Shaping a nanobody against a DUF4258 protein

The starting design is a 114-residue nanobody set against a largely helical face of its target, a DUF4258 domain-containing protein from Planctomycetota. Every structure and every effect on binding described here comes from a prediction model, with nothing measured.

Target: MQLFQKLKTLVFEERYVIGQHASERLEERGMMEWQAVVGLANGVLLKERLDAQPNPIIEVSQILEDGTRVKAVWSYLGNSGFAKLVTVHYFDEE

Starting nanobody: QVQLVESGGGLVQAGGSLRLSCAASGSVGRIYYAGWYRQAPGKQRELVAAILARGRIIYADSVKGRFTLSRDNAKNTVYLQMNSLKPEDTAVYYCNVFSNGVYWGQGTQVTVSS

Folding the sequences together gives this model.
Amino acid sequence: MQLFQKLKTLVFEERYVIGQHASERLEERGMMEWQAVVGLANGVLLKERLDAQPNPIIEVSQILEDGTRVKAVWSYLGNSGFAKLVTVHYFDEE
Amino acid sequence: QVQLVESGGGLVQAGGSLRLSCAASGSVGRIYYAGWYRQAPGKQRELVAAILARGRIIYADSVKGRFTLSRDNAKNTVYLQMNSLKPEDTAVYYCNVFSNGVYWGQGTQVTVSS
């Protein structure tokens, strides 16, 4: 929960980056960056992995504008203090 | 904790205007995200407009050019000016705020008659 709160504050302060893998996933799905950002506001935390390498992550269930449910993975980049969108995928696809 | 008080909804004819207000009270702290969602019967709740901590505003395509979101940080209040209203805008409108937690208003009905 505390990592989730931290990452949300970073994202809404626009202190985030979109990873290359996530960018490719967004393009494949016709999903805009802002949808992933706004979707985090009311996202449901699925998992925190504080011991993840190279950086801690959260897995969040988010609803797209069209009602589609996706899993977003956000990480905390400890050396820069930014959030990073690592990937987005449909629940049935991973 | 935080309470959200919504106001400004009601019945209006197509082409008319309404202004919604959402005032946050209590131990609000810094607001990182504030916005409006709406839900029509039989539909999923959808984003209308949101404002981020640094002032970036995001609008749903269906309301761009007709709705204007603004914020008064001193009053912890966000406003949604809705112009050129259409029957398709009929819905319950919900205020949503992220600060020290996630908060929702109870909703205000907007009904646009043709």

Numbering runs sequentially along each chain, without an antibody scheme. The nanobody's CDR1 lies against target T9, F12, E13, V38 and A41. CDR2 reaches from target F12 to E14, Y16, W34 and V38, while CDR3 covers target Q5, K8, T9 and F12 and hydrogen-bonds to N42. The framework also meets target V38 and N42.

All mutations are in the nanobody. Each variant is made from, and compared with, the parent sequence, meaning the best design so far.

1. Problem: N96 in CDR3 hydrogen-bonds to target N42. What does N96Q do? Solution: It brings a large predicted loss, and the model cannot place the nanobody with confidence. Glutamine keeps the amide but adds a carbon, so the hydrogen bond may depend on asparagine's shorter reach. The parent sequence stays.

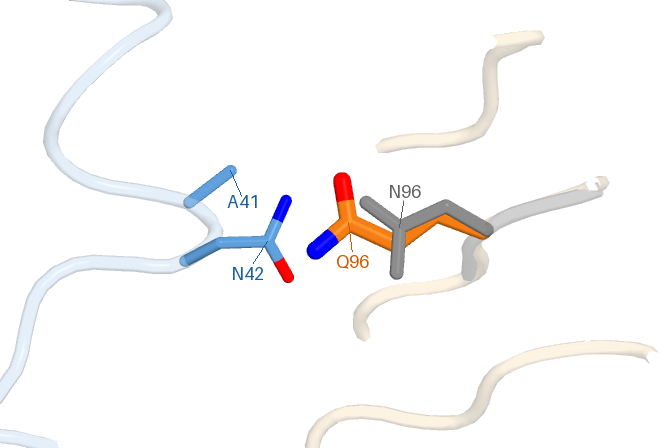
N96Q laid onto the parent's pose near target A41 and N42, with the old side chain gray, the new one orange and target residues blue. Only one of the repeated predictions is pictured each time, with dashes for its possible hydrogen bonds; some don't hold up in repeat predictions, and the text doesn't count them.

2. Problem: I58 in CDR2 packs against target W34 and V38, and F98 in CDR3 against target Q5, K8, T9 and F12. How does I58R+F98W fare? Solution: The variant is far less likely to bind, by the model, and is dropped. No reliable pose emerges. One mutation brings charge to a hydrophobic patch and the other enlarges a ring, but this pair alone cannot show which matters.

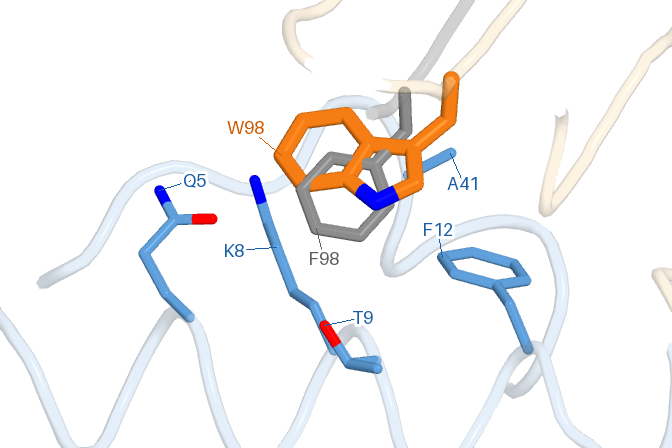
F98W with target Q5, K8, T9, F12 and A41.

3. Problem: Y33 in CDR1 rests on target F12, V38 and A41, while V102 in CDR3 grazes target K8, A41 and N42. What follows from Y33F+V102T? Solution: The pair is predicted to improve binding and becomes the parent sequence. F33 packs against F12 and A41, and T102 only brushes K8. Nanobody F98 loses its contact with target T9, and S99 its backbone hydrogen bond to target Q5. These contacts do not explain the gain, and neither mutation can take sole credit.

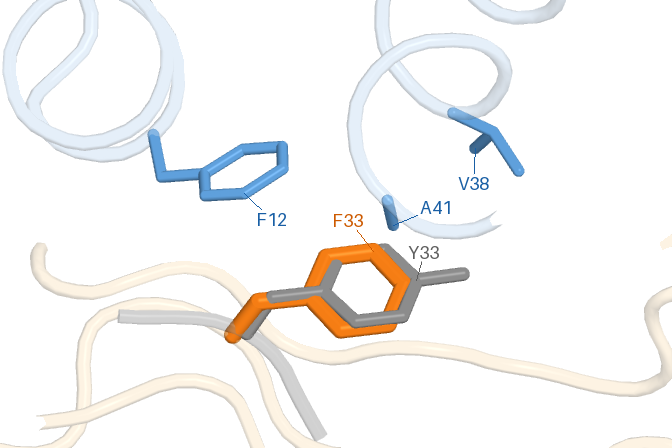
Y33F with target F12, V38 and A41.

4. Problem: Y32 in CDR1 touches target T9, F12 and E13. A53 in CDR2 packs against E13 and shares a backbone-to-backbone hydrogen bond with F12. What about Y32F+A53K? Solution: The result is a predicted loss, so neither is kept. F32 retains the same neighbors and K53 retains the backbone bond, but the packing between position 53 and E13 goes. Lysine forms no salt bridge in exchange. The site may prefer a small residue, though the missing tyrosine hydroxyl could also matter.

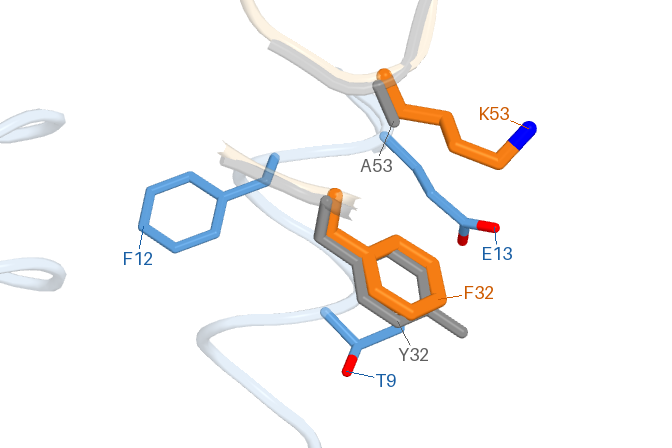
Y32F+A53K with target T9, F12 and E13.

5. Problem: R56 in CDR2 lies along target E14 and hydrogen-bonds to target Y16. How does the model respond to R56M? Solution: It predicts impaired binding, and arginine stays. M56 still packs against E14, now joined by nanobody R54, but the bond to Y16 disappears. Methionine offers much of arginine's length without its charge or hydrogen-bond donors, which suggests that the polar tip is what counts here.

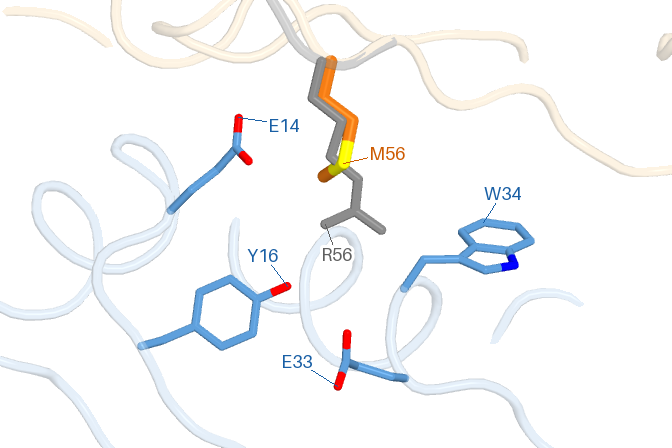
R56M with target E14, Y16, E33 and W34.

6. Problem: In the current parent sequence, F98 contacts target Q5, K8 and F12. What does F98W do by itself? Solution: It gives a predicted gain and is carried forward. W98 holds those contacts and also reaches target T9, while nanobody framework residue E46 comes against target E65. The broader indole ring probably covers more of this helix, lying against F12 and the carbon-rich parts of its polar neighbors.

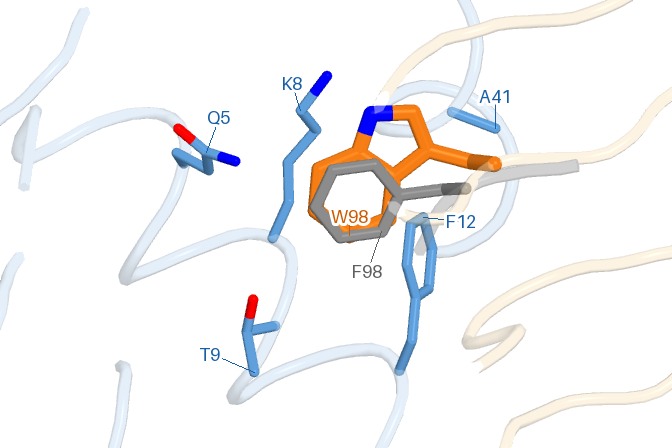
F98W with target Q5, K8, T9, F12 and A41.

7. Problem: F33 now touches target F12, V38 and A41, and R56 still meets target E14 and Y16. What comes of F33Y+R56T? Solution: This variant is less likely to bind, by the model, and is set aside. Y33 keeps the same partners. T56 hydrogen-bonds to E14 but loses Y16, nanobody L52 gains contact with E14, and nanobody E46 parts from target E65. The missing Y16 bond echoes R56M and makes R56T the likelier cause, although it is not tested alone.

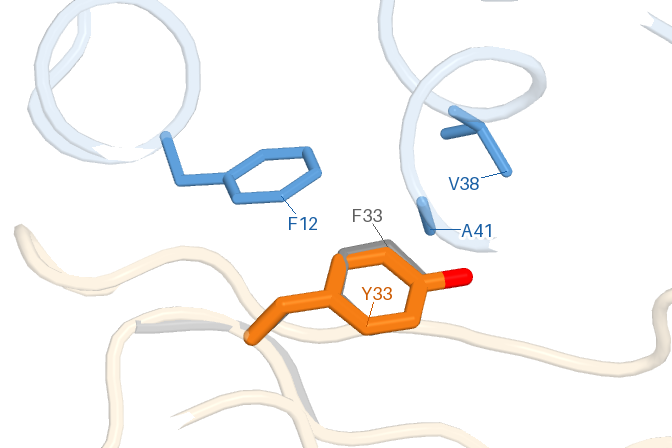
F33Y with target F12, V38 and A41.

8. Problem: R30 in CDR1 forms a salt bridge with target E13, and L52 in CDR2 lightly touches target F12, E14 and V37. What is the effect of R30I+L52V? Solution: Predicted binding falls sharply, with no dependable pose, and the parent sequence stands. Isoleucine cannot pair with glutamate's charge, and valine has less reach than leucine. Either change could be responsible.

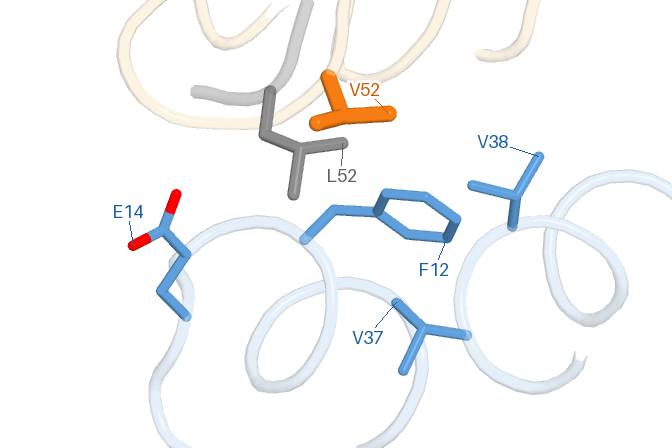
L52V with target F12, E14, V37 and V38.

9. Problem: I58 sits against target W34 and V38. What happens with I58R alone? Solution: The mutation is predicted to impair binding and is not kept. R58 contacts W34 but leaves V38. Nanobody R56 gains a salt bridge to target E14 while losing its bond to Y16, and nanobody E46 separates from target E65. A compact hydrophobic side chain seems to suit this patch better, and I58R may well have contributed to the loss in variant 2.

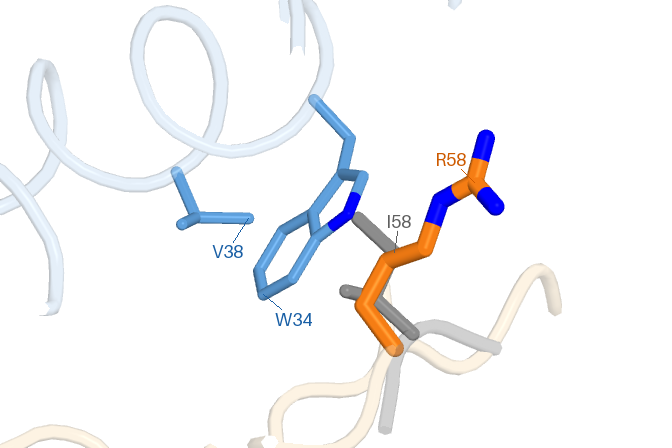
I58R with target W34 and V38.

10. Problem: F33 packs against target F12, V38 and A41, whereas N100 in CDR3 has no consistent target contact. How does F33Y+N100Y compare? Solution: A predicted gain makes this the new parent sequence. Y33 touches the same residues as phenylalanine did, and Y100 now packs against target T9. Extending the covered stretch of helix is a plausible reason, but the returning hydroxyl at position 33 may contribute too.

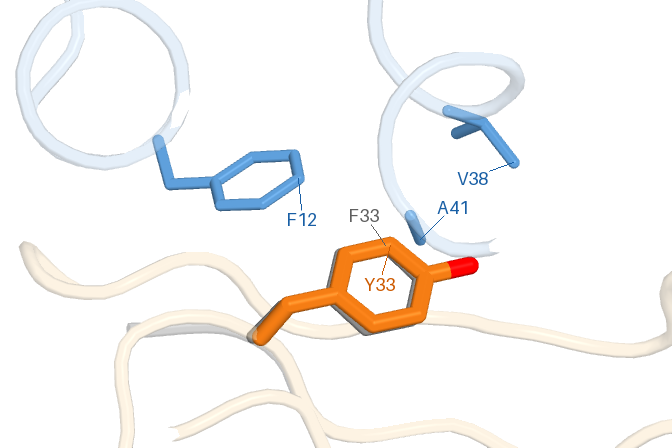
F33Y with target F12, V38 and A41.

11. Problem: Y33 spans target F12, V38 and A41. What does the model make of Y33V? Solution: The variant is much less likely to bind, by the model, which finds no convincing pose, so tyrosine stays. Valine is hydrophobic but probably too short to bridge the two target helices. Both tyrosine and phenylalanine have served in improved designs, pointing to a need for the ring.

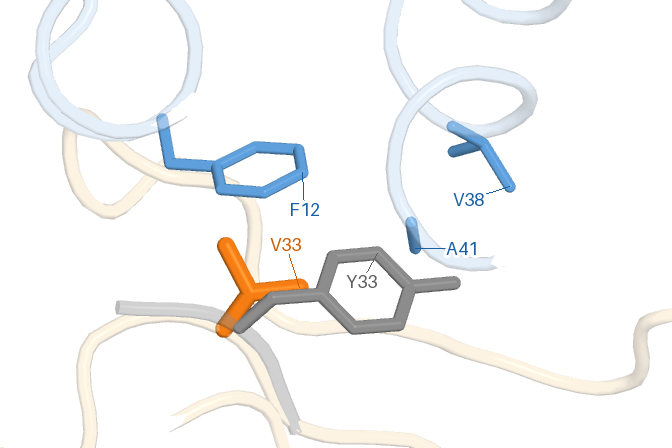
Y33V laid onto the parent's pose, with target F12, V38 and A41.

12. Problem: Y33 covers that same patch, and A53 sits against target E13 with its backbone bonded to target F12. Where does Y33D+A53V lead? Solution: It leads to a large predicted loss and is discarded. The pose is too uncertain to read. Aspartate removes the ring and would put a charge against nonpolar residues, while valine could crowd the backbone bond. Given Y33V, the first change may be enough, but their effects are not separated.

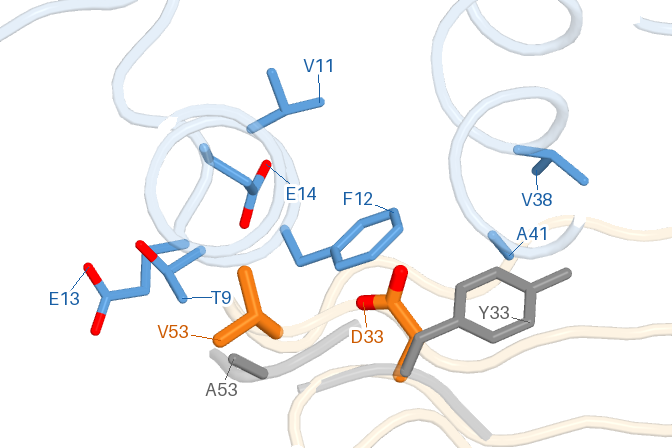
Y33D+A53V laid onto the parent's pose, with target residues including F12, E13, V38 and A41.

13. Problem: W98 lies across target Q5, K8, T9 and F12, with Y100 also on T9. What does W98Y+Y100G change? Solution: The pair is predicted to impair binding severely, and the parent sequence is retained. The model settles on no trustworthy pose. A smaller ring at 98 and no side chain at 100 would both uncover the helix, and glycine may also loosen CDR3.

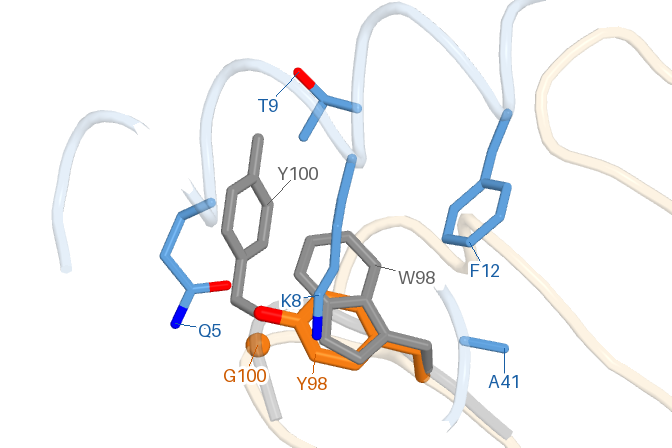
W98Y+Y100G laid onto the parent's pose, with target Q5, K8, T9, F12 and A41.

14. Problem: Besides meeting target E14 and Y16, R56 now forms a salt bridge with target E33. I58 still packs against target W34 and V38. How does R56G+I58Q do? Solution: The predicted loss is large, and both mutations are dropped. G56 only skims E14, whereas Q58 keeps both of isoleucine's partners. Nanobody A50 and L52 pick up contacts with target V38 and E14, respectively. Losing arginine's polar bonds is the likelier cause, though glutamine's amide may also sit poorly on a hydrophobic patch.

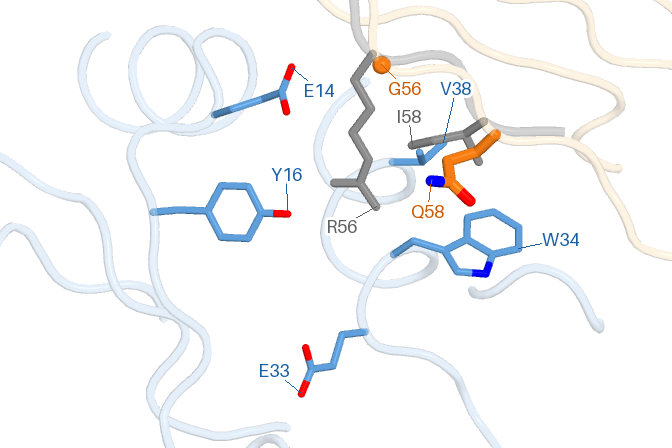
R56G+I58Q with target E14, Y16, E33, W34 and V38.

15. Problem: Y32 contacts target T9, F12 and E13, and L52 packs against F12. What results from Y32S+L52R? Solution: By the model, binding becomes far less likely and no clear pose remains, so the parent sequence is unchanged. Serine gives up a broad ring, and arginine brings a long, charged side chain next to F12. Both could disturb the packing around that residue.

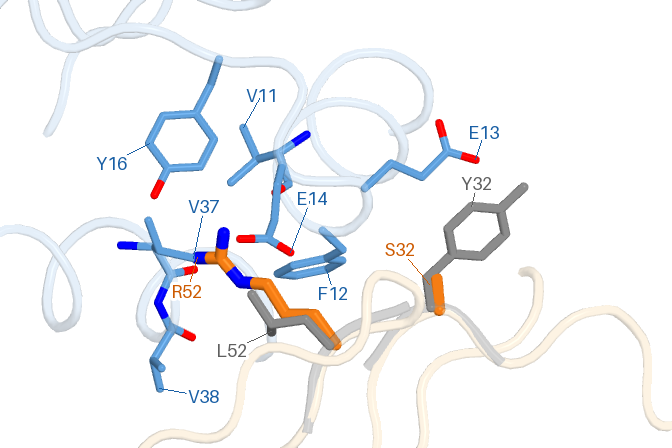
Y32S+L52R laid onto the parent's pose, with target residues including F12, E13, E14 and V37.

16. Problem: L52 rests on target F12, while T102 makes only glancing contact with target A41 and N42. What about L52S+T102H? Solution: This is a large predicted loss, without a credible pose, and it is not adopted. Serine would remove hydrophobic contact, and histidine adds bulk near N42. Every variant replacing L52 has fared badly, which hints that leucine matters, but each carries a second mutation.

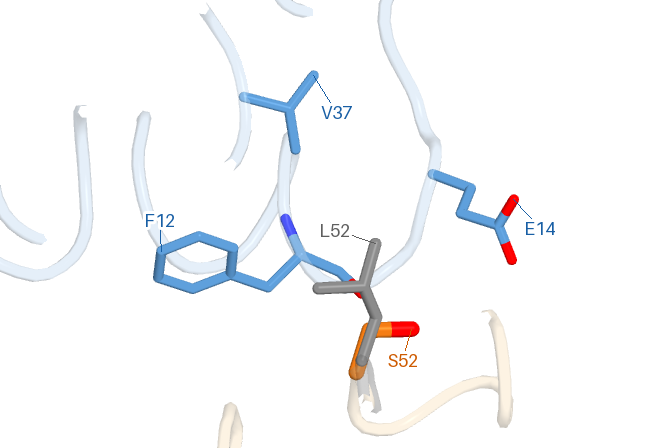
L52S laid onto the parent's pose, with target F12, E14 and V37.

17. Problem: W98 covers target Q5, K8, T9 and F12, and Y100 adds to the contact at T9. How does W98F+Y100R turn out? Solution: Binding is predicted to suffer heavily, the placement is uncertain, and neither mutation is kept. W98F reverses an earlier gain, yet the starting design finds a pose with phenylalanine there. Y100R may therefore add to the damage, perhaps by bringing positive charge toward target K8.

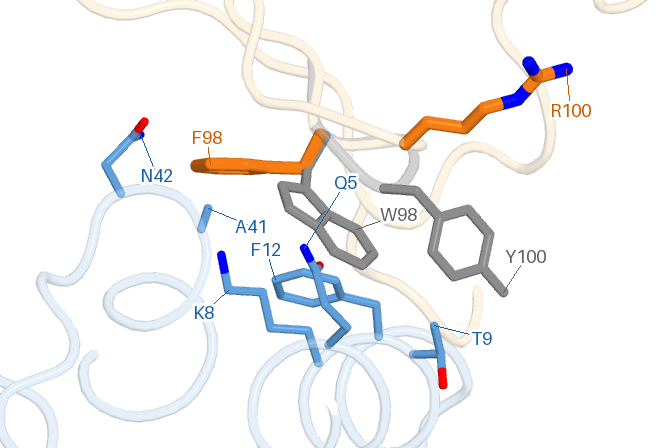
W98F+Y100R laid onto the parent's pose, with target Q5, K8, T9, F12, A41 and N42.

18. Problem: Of W98's target partners, Q5, K8 and T9 are polar and F12 is aromatic. What does W98Q do there? Solution: It produces a large predicted loss with no well-defined pose, and tryptophan remains. Glutamine can form hydrogen bonds but lacks a broad, flat face. Together with the gain from F98W, this suggests that the site rewards aromatic surface despite its polar surroundings.

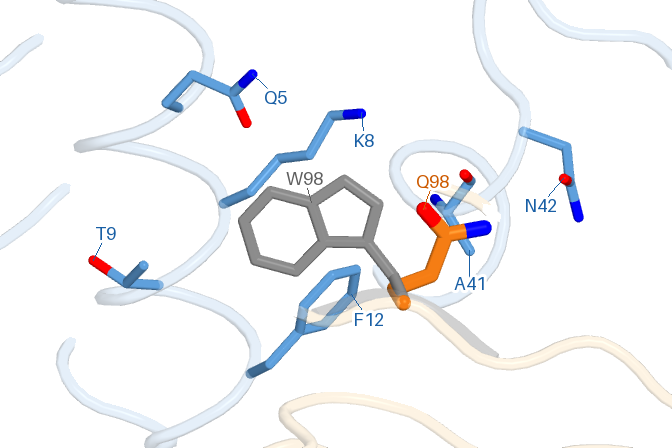
W98Q laid onto the parent's pose, with target Q5, K8, T9, F12, A41 and N42.

The best design overall is variant 10, which differs from the start by F98W+N100Y+V102T, with position 33 back at tyrosine. It is predicted to bind far better than the starting nanobody, and the model is confident in its interface.

Final nanobody: QVQLVESGGGLVQAGGSLRLSCAASGSVGRIYYAGWYRQAPGKQRELVAAILARGRIIYADSVKGRFTLSRDNAKNTVYLQMNSLKPEDTAVYYCNVWSYGTYWGQGTQVTVSS

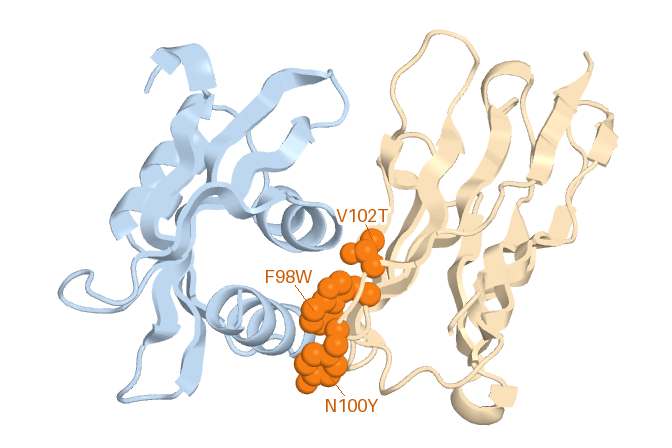
The whole final complex, with the target pale blue, the nanobody pale orange and the side chains that differ from the start as orange spheres.

The predictions favor a binder that surrounds target F12 with rings and hydrophobic side chains. The clearest preferences are tryptophan at nanobody position 98, across target Q5, K8, T9 and F12, and tyrosine or phenylalanine at 33, reaching target V38 and A41. Nanobody Y32, L52, a small A53 and Y100 extend this cover, although their support comes only from paired mutations. Isoleucine at 58 suits target W34 and V38.

Around that core, the model favors polar side chains of the appropriate reach: asparagine at 96 for target N42, and arginine at 56 for target E14, Y16 and E33. The salt bridge from nanobody R30 to target E13 also looks worth keeping, on weaker evidence. The predictions argue against giving up the rings at 33 and 98, lengthening N96, stripping the charged tip from R56, or placing charge on the hydrophobic patches.